Student: The target is a C-type lectin domain-containing protein from Diploscapter pachys, with this sequence: MLRKNLFMIANISIIINLLTHNLIDAVPAQDPKCQCNLETVWNDIIYIFDSSSATTKNGLNELLGKVQTDLQWLTVKKLSETPTDERYSRVGMIVYATNASVVYPLGSINNDDIDGIMSLPFYNDQGTNLEAAISLAMDQFNNQTIHRTNARQVIVVLATTYRQGDYQDPTEITNSFKENGGILIVYDYIEAHGAVAPELDTIASPGYVCVNTQDPDGSCVNTALCNANCFCPANYLHYGLDANNGVPTRGCYYNVLTQIAFAIAGNRCKQADNGYMAVVQDQAKQTFLNNMIPNNNFWIGLKYDGQRFVWSDPDSTMLDGSVALWDTNQPDFSNPNNQCVDVLTGNGKWAMADCRTGLYSICEAPPCDSVHYCNASLT

The starting design is a 66-residue minibinder: MSEVERLRREFEELLRALLRDPNAELINEFSNGSRIFYFFKINGRRFVLSYDPDTGEYRLQEIRRR

This is the structural model for those sequences.
């Protein structure tokens, strides 16, 4: 009976590999959205642990175990390591109750060191001095000798309680952190039969609250770490955001205010951020694009190939005629030189034009994320 | 036997097998209030076993990173 245990483990590994195969039909292209690869999340992360009596010793050990398990998915390096691929995370750890202290400075521990941590200091007092802990985290992020321009600065607060009163209110310092591009994740830890701490949740970045009892697969914090890497490149506008966390869900857009031919405009989009001229699936997106170039005709990524209209997206998606926004008497095939599609400023409708015409254009690009990082100058 | 009882038994057999396997090391365990998570190292490979005691549902996931 006990000897079958080793066979069960081997068989389970095989079953897991078989279950990862999926059967997917090709689907039409959609607006580009963020993807997630936890191995290449690019964050400087400081974990702040509530070490008060409310957490209990056992609860603090559980929070440590949670963080150790979460970090198994990530690549975590020390300051002394110089890997060729710069897309990794750095980690620090702080504990607090009445007082706060740095247990592991940012960048002092890697994956192997983290696995070896047996415990954190348990203060076991009733203090909730979260502002002091966040201040210690910000001191480390403000250290320019270790600063990484391309890494997102992230604080993860793991706490059971938050009581305003005898300590500095953390709201102002957390707002300053967030306004400077920092992401604050709250993991609201409710021991069995406990209640949520709604005051704690208010300091989080919008959409960056995790509650342990509402996280059935345990992925909330790691998903938030991926979302922290999700943004549009500098000078791009997003079309749609997730209502909770504000990450781009419908691509990133840049207006090209130079009158250039269709083919030149397409090449410019590709060279900038691996983009392509904008794809339009509905009236709402057309309206968004019109507002980016309100007073001029402009190219969209649509061209006639002699048989069908094809978008400039990476998959060369065919036009769905049911969503096409043609002007009156369009498409007009009477001039064989007119094979490219522009948007008419007066009514926002589509017309065919000579591809050599100099027009403004709009580039569409995927967001920067942990799968498709932007160049080192993400500003 | 109910489906929940069958799943609970399957999980208990799996967990016991892992805990007794000399090549498997339990690194930590924690609860999020609804599920229990066990982190194992097995011959240098990393796994998370998660379990819902109310439904008997469990998942074993291999963690892969460079």
């Amino acid at each position: 009976m006990l000897r079958k245990n080793l066979f069960m483990i081997a068989n389970i590994s095989i079953i897991i590999n078989l279950l990862t195969h999926n059967l997917i039909d090709a689907v039409p292209a959609q607006d580009p959205k963020c993807q997630c690869n936890l191995e290449t999340v690019w964050n400087d992360i400081i974990y702040i642990f509530d070490s008060s009596s409310a957490t209990t010793k056992n609860g603090l050990n559980e929070l440590l175990g949670k963080v150790q398990t979460d970090l198994q998915w990530l690549t975590v390096k020390k300051l002394s390591e110089t890997p060729t691929d710069e897309r990794y995370s750095r980690v620090g750890m702080i504990v607090y109750a009445t007082n706060a202290s740095v247990v592991y400075p940012l960048g002092s521990i890697n994956n192997d060191d983290i696995d070896g941590i047996m415990s954190l200091p348990f203060y076991n007092d009733q203090g909730t001095n979260l502002e002091a802990a966040i201040s210690l985290a910000m001191d480390q992020f403000n250290n320019q000798t270790i600063h990484r321009t391309n890494a997102r600065q992230v604080i993860v607060v793991l706490a059971t309680t938050y009581r305003q009163g005898d300590y500095q209110d953390p709201t102002e310092i957390t707002n300053s952190f967030k306004e400077n591009g920092g992401i604050l994740i709250v993991y609201d830890y409710i021991e069995a039969h406990g209640a949520v701490a709604p005051e704690l949740d208010t300091i989080a970045s919008p959409g960056y609250v995790c509650v342990n009892t509402q996280d059935p697969d345990g992925s909330c914090v790691n998903t938030a770490l991926c979302n922290a890497n999700c943004f549009c490149p500098a000078n791009y506008l997003h079309y749609g955001l997730d209502a909770n966390n504000g990450v781009p869900t419908r691509g990133c857009y840049y207006n090209v205010l130079t009158q250039i031919a269709f083919a030149i405009a397409g090449n410019r989009c590709k060279q900038a951020d691996n983009g392509y001229m904008a794809v339009v699936q509905d009236q709402a997106k057309q309206t968004f694009l019109n507002n980016m170039i309100p007073n001029n005709n402009f190219w969209i990524g649509l061209k006639y190939d002699g048989q069908r209209f094809v978008w400039s997206d990476p998959d060369s998606t065919m036009l769905d005629g049911s969503v096409a926004l043609w002007d009156t008497n369009q498409p007009d095939f009477s001039n064989p030189n007119n094979q490219c599609v522009d948007v008419l400023t007066g009514n926002g409708k589509w017309a065919m034009a000579d591809c050599r015409t100099g027009l403004y254009s709009i580039c569409e690009a995927p967001p920067c994320d942990s799968v498709h990082y932007c160049n080192a100058s993400l500003t | 036997m109910s489906e929940v009882e069958r799943l609970r038994r399957e999980f208990e057999e799996l967990l016991r097998a892992l805990l007794r396997d000399p090549n498997a090391e339990l690194i930590n365990e924690f609860s999020n209030g609804s599920r229990i998570f066990y982190f194992f190292k097995i011959n240098g490979r990393r796994f998370v076993l998660s379990y819902d005691p109310d439904t008997g549902e469990y998942r074993l996931q291999e963690i892969r990173r460079r």

How does it sit on the target?

Tutor: Its first two strands lay N28, F30 and F39 along the target helix carrying E62, G65, K66, Q68, T69 and Q72. Binder N32, R35 and F37 meet the target loop from D215 to G218, and binder K41 forms a salt bridge with target D115. All structures and outcomes here are computed rather than measured, with each effect resting on how a structure prediction rates the interface.

Student: Binder F39, on the second strand, rests against target Q72. If we make F39R, do we lose affinity?

Tutor: Yes, predicted affinity falls, so F39 stays. The mutant has no reliable pose to inspect, though a flexible, charged chain may be a poor substitute for the ring.

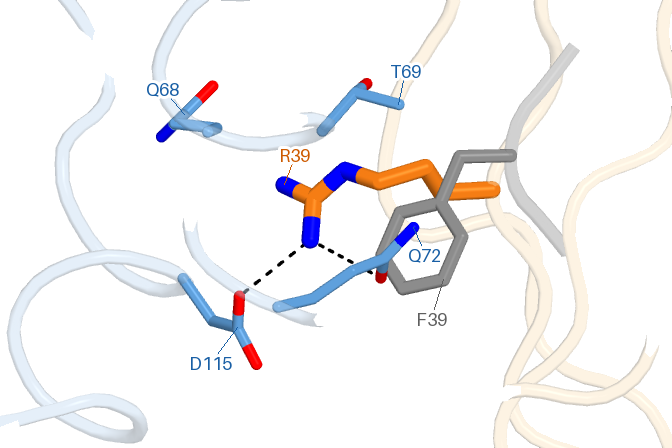
F39R near target Q68, T69, Q72 and D115, with the old side chain gray, the new one orange and target residues blue. These views use one predicted model apiece and draw its polar contacts as dashes; some don't hold up in repeat predictions, and the text doesn't count them.

Student: Binder N28, on the first strand, touches target G65 and hydrogen bonds to Q68 and T69. Would N28T be a gain or a loss for binding?

Tutor: A large predicted gain, and this becomes the running best. Threonine lies against G65 and Q68 and hydrogen bonds to Q68. Its short, branched side chain favors strands and probably fits closely where glycine leaves the helix surface open.

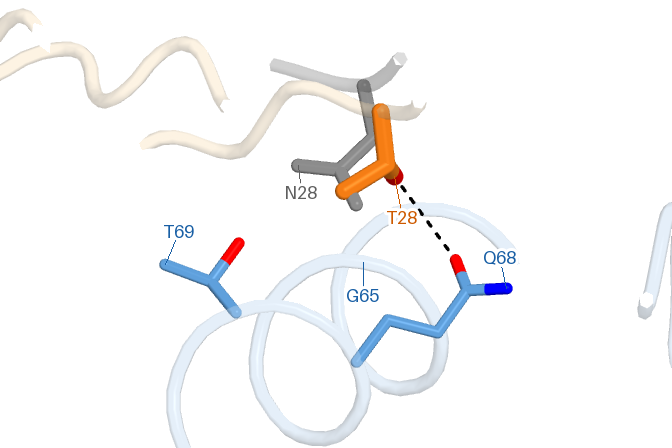
N28T beside target G65, Q68 and T69.

Student: On the same strand, binder F30 covers target E62, G65, K66 and T69. Does F30W weaken or strengthen the association?

Tutor: It is predicted to strengthen it, so W30 is carried forward with T28. Tryptophan covers the same residues and adds a hydrogen bond to T69. The broader ring and its NH donor likely suit this partly polar surface.

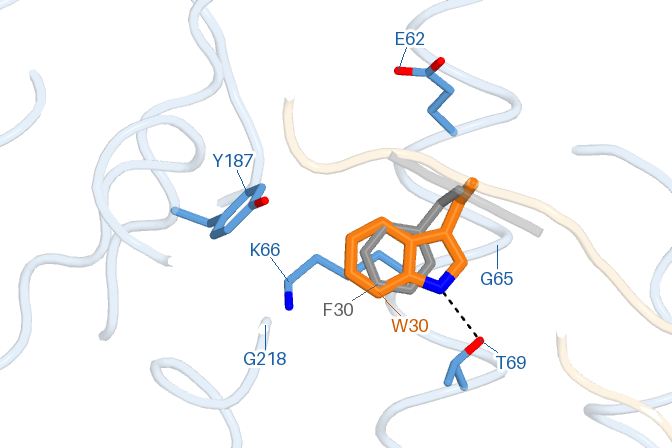
F30W among target E62, G65, K66 and T69.

Student: Binder F37, on the second strand, leans on target D217. Imagine a mutant differing from the running best only by F37Y. How would its affinity compare?

Tutor: Lower, by prediction, so we keep F37. Tyrosine hydrogen bonds to the backbone of target P216, but binder N32 and R35 lose their contacts with that proline. The hydroxyl seems to compete with its neighbors.

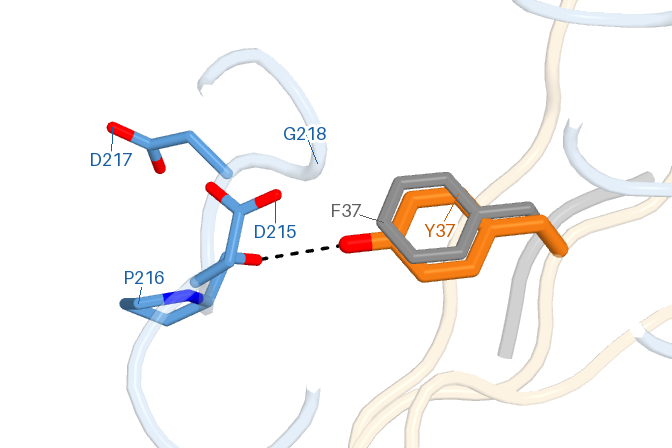
F37Y at target D215, P216, D217 and G218.

Student: Binder I63, in a loop, sits against target Q72 and W73. How does I63F alter recognition of the target?

Tutor: Modelled recognition worsens, and I63 stays. Phenylalanine meets the same pair, but binder Q61 loses contact with target W73, and binder R66 loses its backbone hydrogen bond to target E39. The ring may displace the binder's tail.

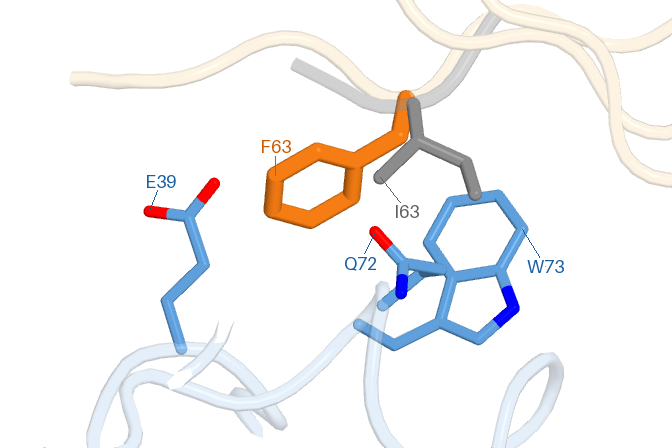
I63F with target E39, Q72 and W73.

Student: Binder N32, also in a loop, hydrogen bonds to the backbone of target D215 and P216. Does N32M cost affinity?

Tutor: Yes, predicted affinity drops sharply, so N32 remains. No dependable pose emerges, but methionine lacks the amide that presumably secures those bonds.

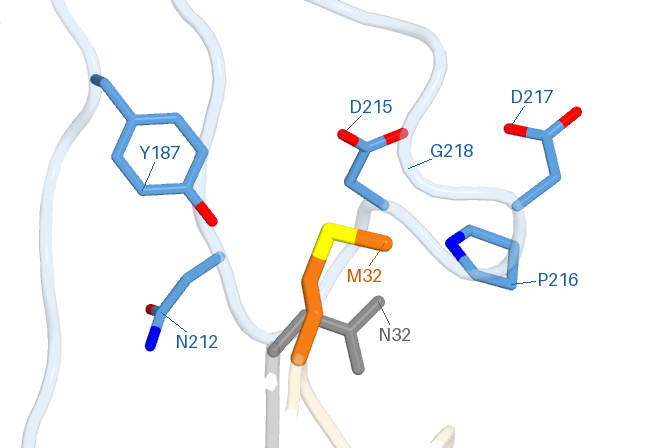
N32M near target Y187, N212, D215 and P216.

Student: In the running best, binder T28 rests on target G65. Would T28M be a gain or a loss?

Tutor: A large predicted loss, so we retain T28. Methionine reaches target L64, G65 and Q68, and binder W30 gains a hydrogen bond to the G65 backbone. However, binder N32, R65 and R66 lose hydrogen bonds to target P216, L74 and E39, respectively. The longer chain probably disturbs how the binder seats.

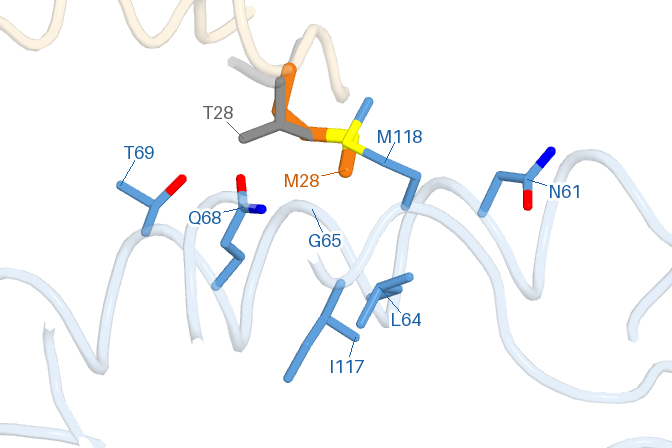
T28M beside target L64, G65, Q68 and T69.

Student: Returning to binder N32 and its bonds to the target backbone at D215 and P216, does N32H weaken or strengthen the association?

Tutor: It greatly weakens the predicted association and is set aside. The pose is uncertain. Histidine can hydrogen bond, but its ring may not match asparagine's geometry.

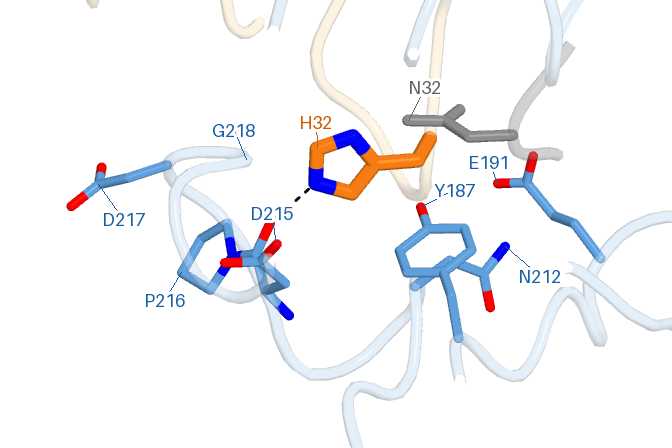
N32H near target N212, D215, P216 and D217.

Student: Suppose the only edit is I63L, where the binder meets target Q72 and W73. How would affinity compare?

Tutor: It is predicted to be much lower, so isoleucine stays. Leucine touches the same residues, and the contacts don't explain the drop.

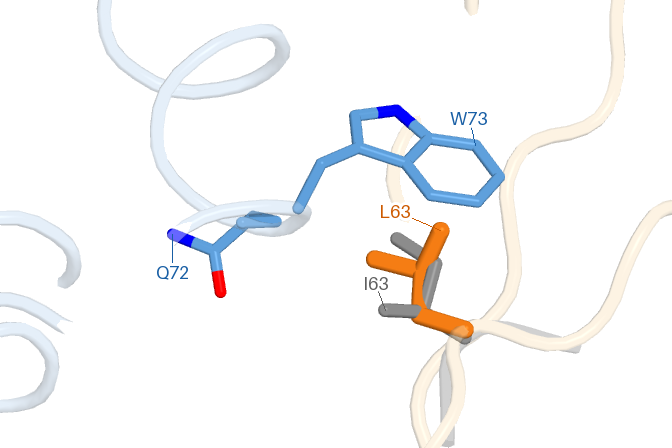
I63L against target Q72 and W73.

Student: Binder loop residue N43 makes no lasting contact with the target. How does N43G alter recognition?

Tutor: Predicted recognition is about the same, and the running best keeps N43. Glycine makes no lasting contact either, which probably explains the indifference.

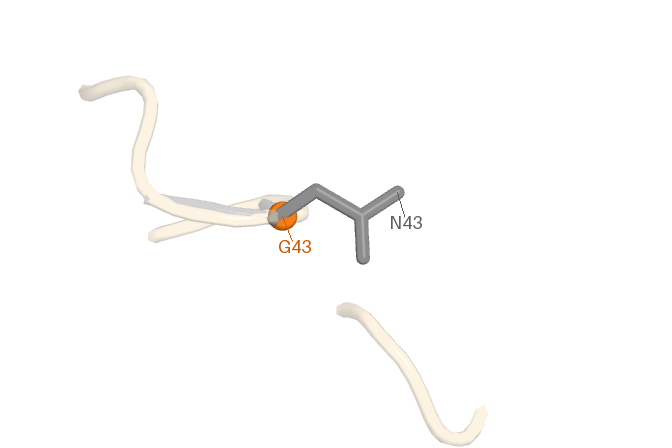
N43G, with the old binder laid onto the new pose and no target residue close enough to draw.

Student: Binder I27, on the first strand, lies against target D115. Do we lose affinity with I27Q?

Tutor: Yes, computed affinity falls, so I27 stays. Glutamine only grazes D115, suggesting that isoleucine's compact bulk serves better than a flexible polar group.

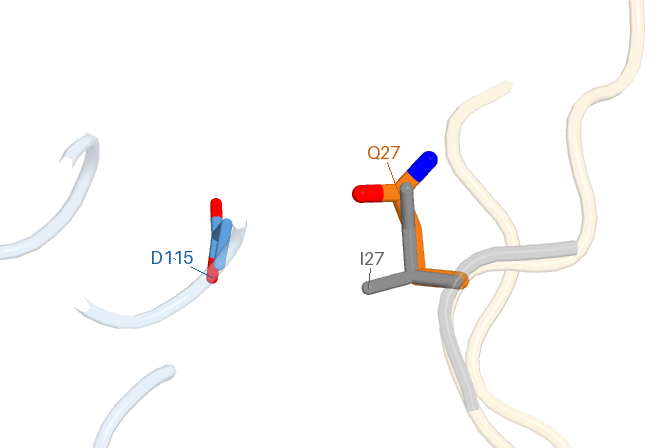
I27Q beside target D115.

Student: Binder loop residue R35 rests on target P216. Is R35Y a gain or a loss?

Tutor: A predicted loss, and R35 is retained. Tyrosine also rests on P216, so the contacts leave the cause unclear.

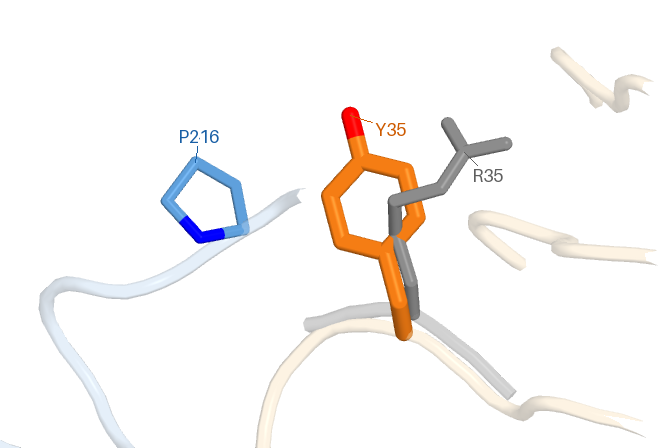
R35Y beside target P216.

Student: Binder F39 now touches target Q72 and D115. Does F39Y weaken or strengthen the association?

Tutor: It strengthens the modelled association, and Y39 joins T28 and W30 in the running best. Tyrosine keeps both contacts, reaches T69 and hydrogen bonds to D115. Binder R46 also settles against target Q72, while binder R65 lets go of target Q72, L74 and N111. The likely benefit is a donor for the aspartate on a ring that already fits.

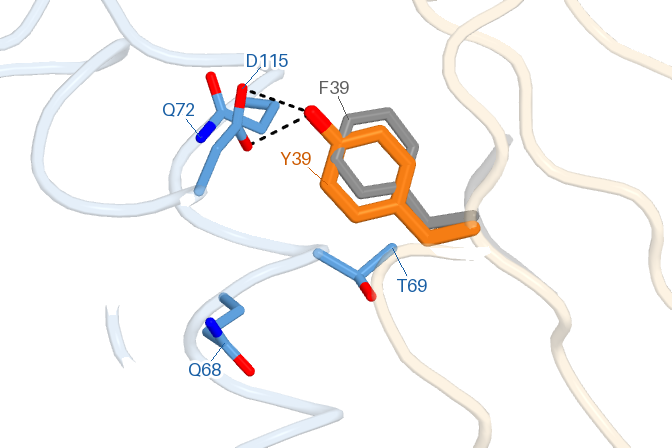
F39Y among target Q68, T69, Q72 and D115.

Student: Imagine Y39I, replacing that ring against target T69, Q72 and D115. How would affinity compare?

Tutor: Much lower in the prediction, so Y39 stays. The pose moves, with isoleucine touching Q68, T69 and Q72. Binder W30 and V48 gain contacts, but K41 loses its salt bridge to target D115 and R46 leaves target Q72. The tyrosine apparently helps hold this polar network together.

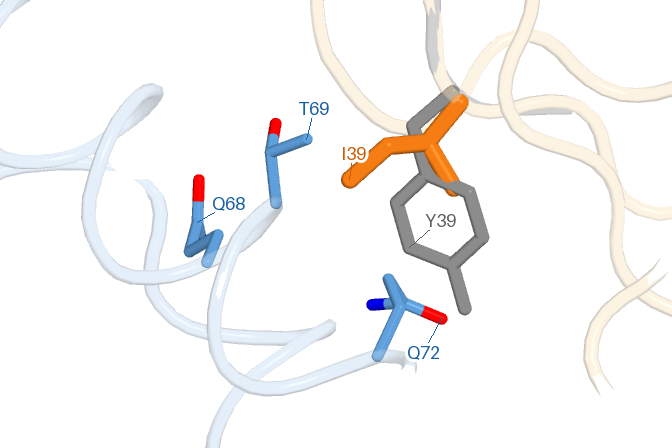
Y39I near target Q68, T69 and Q72, with the old binder laid onto the new pose.

Student: Binder N32 still bonds to the backbone of target D215 and P216. How does N32W alter recognition?

Tutor: Predicted recognition becomes far worse, and N32 is kept. Tryptophan touches target K66, Y187, N212 and D215 and hydrogen bonds to D215, but the P216 bond is gone. Extra surface seemingly cannot replace asparagine's precise fit.

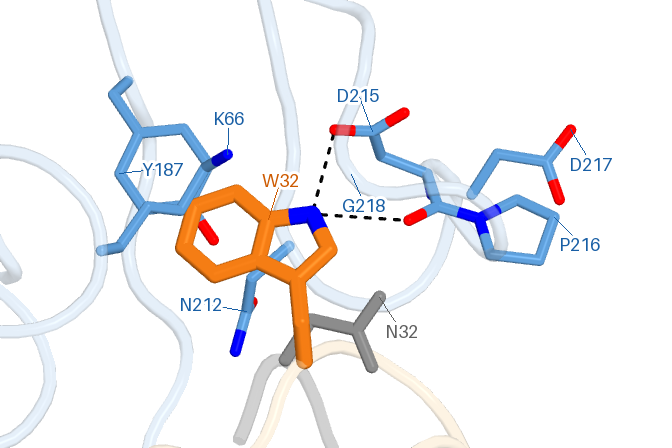
N32W among target K66, Y187, N212, D215 and P216.

Student: If N32Y replaces that same link to target D215 and P216, do we lose affinity?

Tutor: Yes, predicted affinity falls steeply, so N32 stays. Tyrosine lies against target N212 and the binder repositions. Binder S31 and R35 gain hydrogen bonds, but I27 leaves target D115, F37 leaves target D217, and W30 loses its bond to target T69. The ring is probably too bulky for the original arrangement.

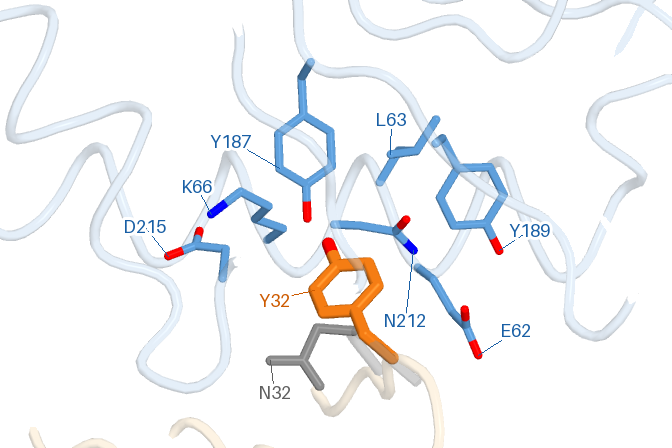
N32Y near target E62, K66, Y187, N212 and D215.

Student: Which design comes out best overall?

Tutor: N28T/F30W/F39Y, which has a confidently modelled interface and is predicted to bind far better than the start: MSEVERLRREFEELLRALLRDPNAELITEWSNGSRIFYYFKINGRRFVLSYDPDTGEYRLQEIRRR

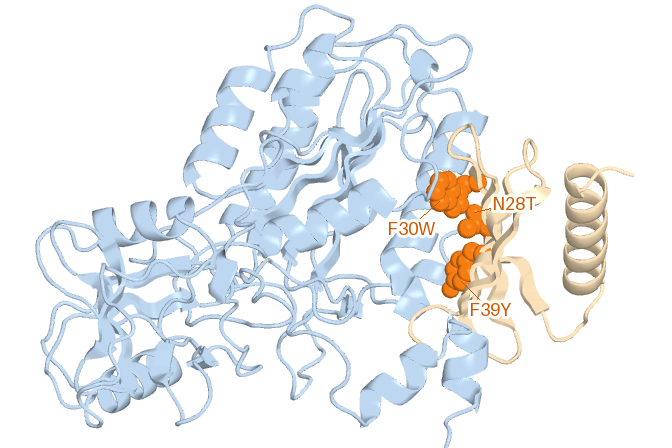
The final complex, with the target pale blue, the binder pale orange and the N28T/F30W/F39Y side chains as orange spheres.

Student: What does this target want from a binder?

Tutor: Along the target helix, the predictions favor a small, branched threonine at binder position 28, facing G65, and aromatic rings that can donate hydrogen bonds: W30 to target T69 and Y39 to target D115. Around D115, binder I27 supplies packing, while K41 and R46 supply positive charge.

At the target loop, they favor the small amide of binder N32 for backbone hydrogen bonds, supported by F37 and R35. Against target Q72 and W73, they prefer isoleucine at binder position 63.

They disfavor larger side chains at 32, methionine at 28, arginine or isoleucine at 39, glutamine at 27, tyrosine at 35 or 37, and phenylalanine or even leucine at 63. An added contact needs to be weighed against those it displaces.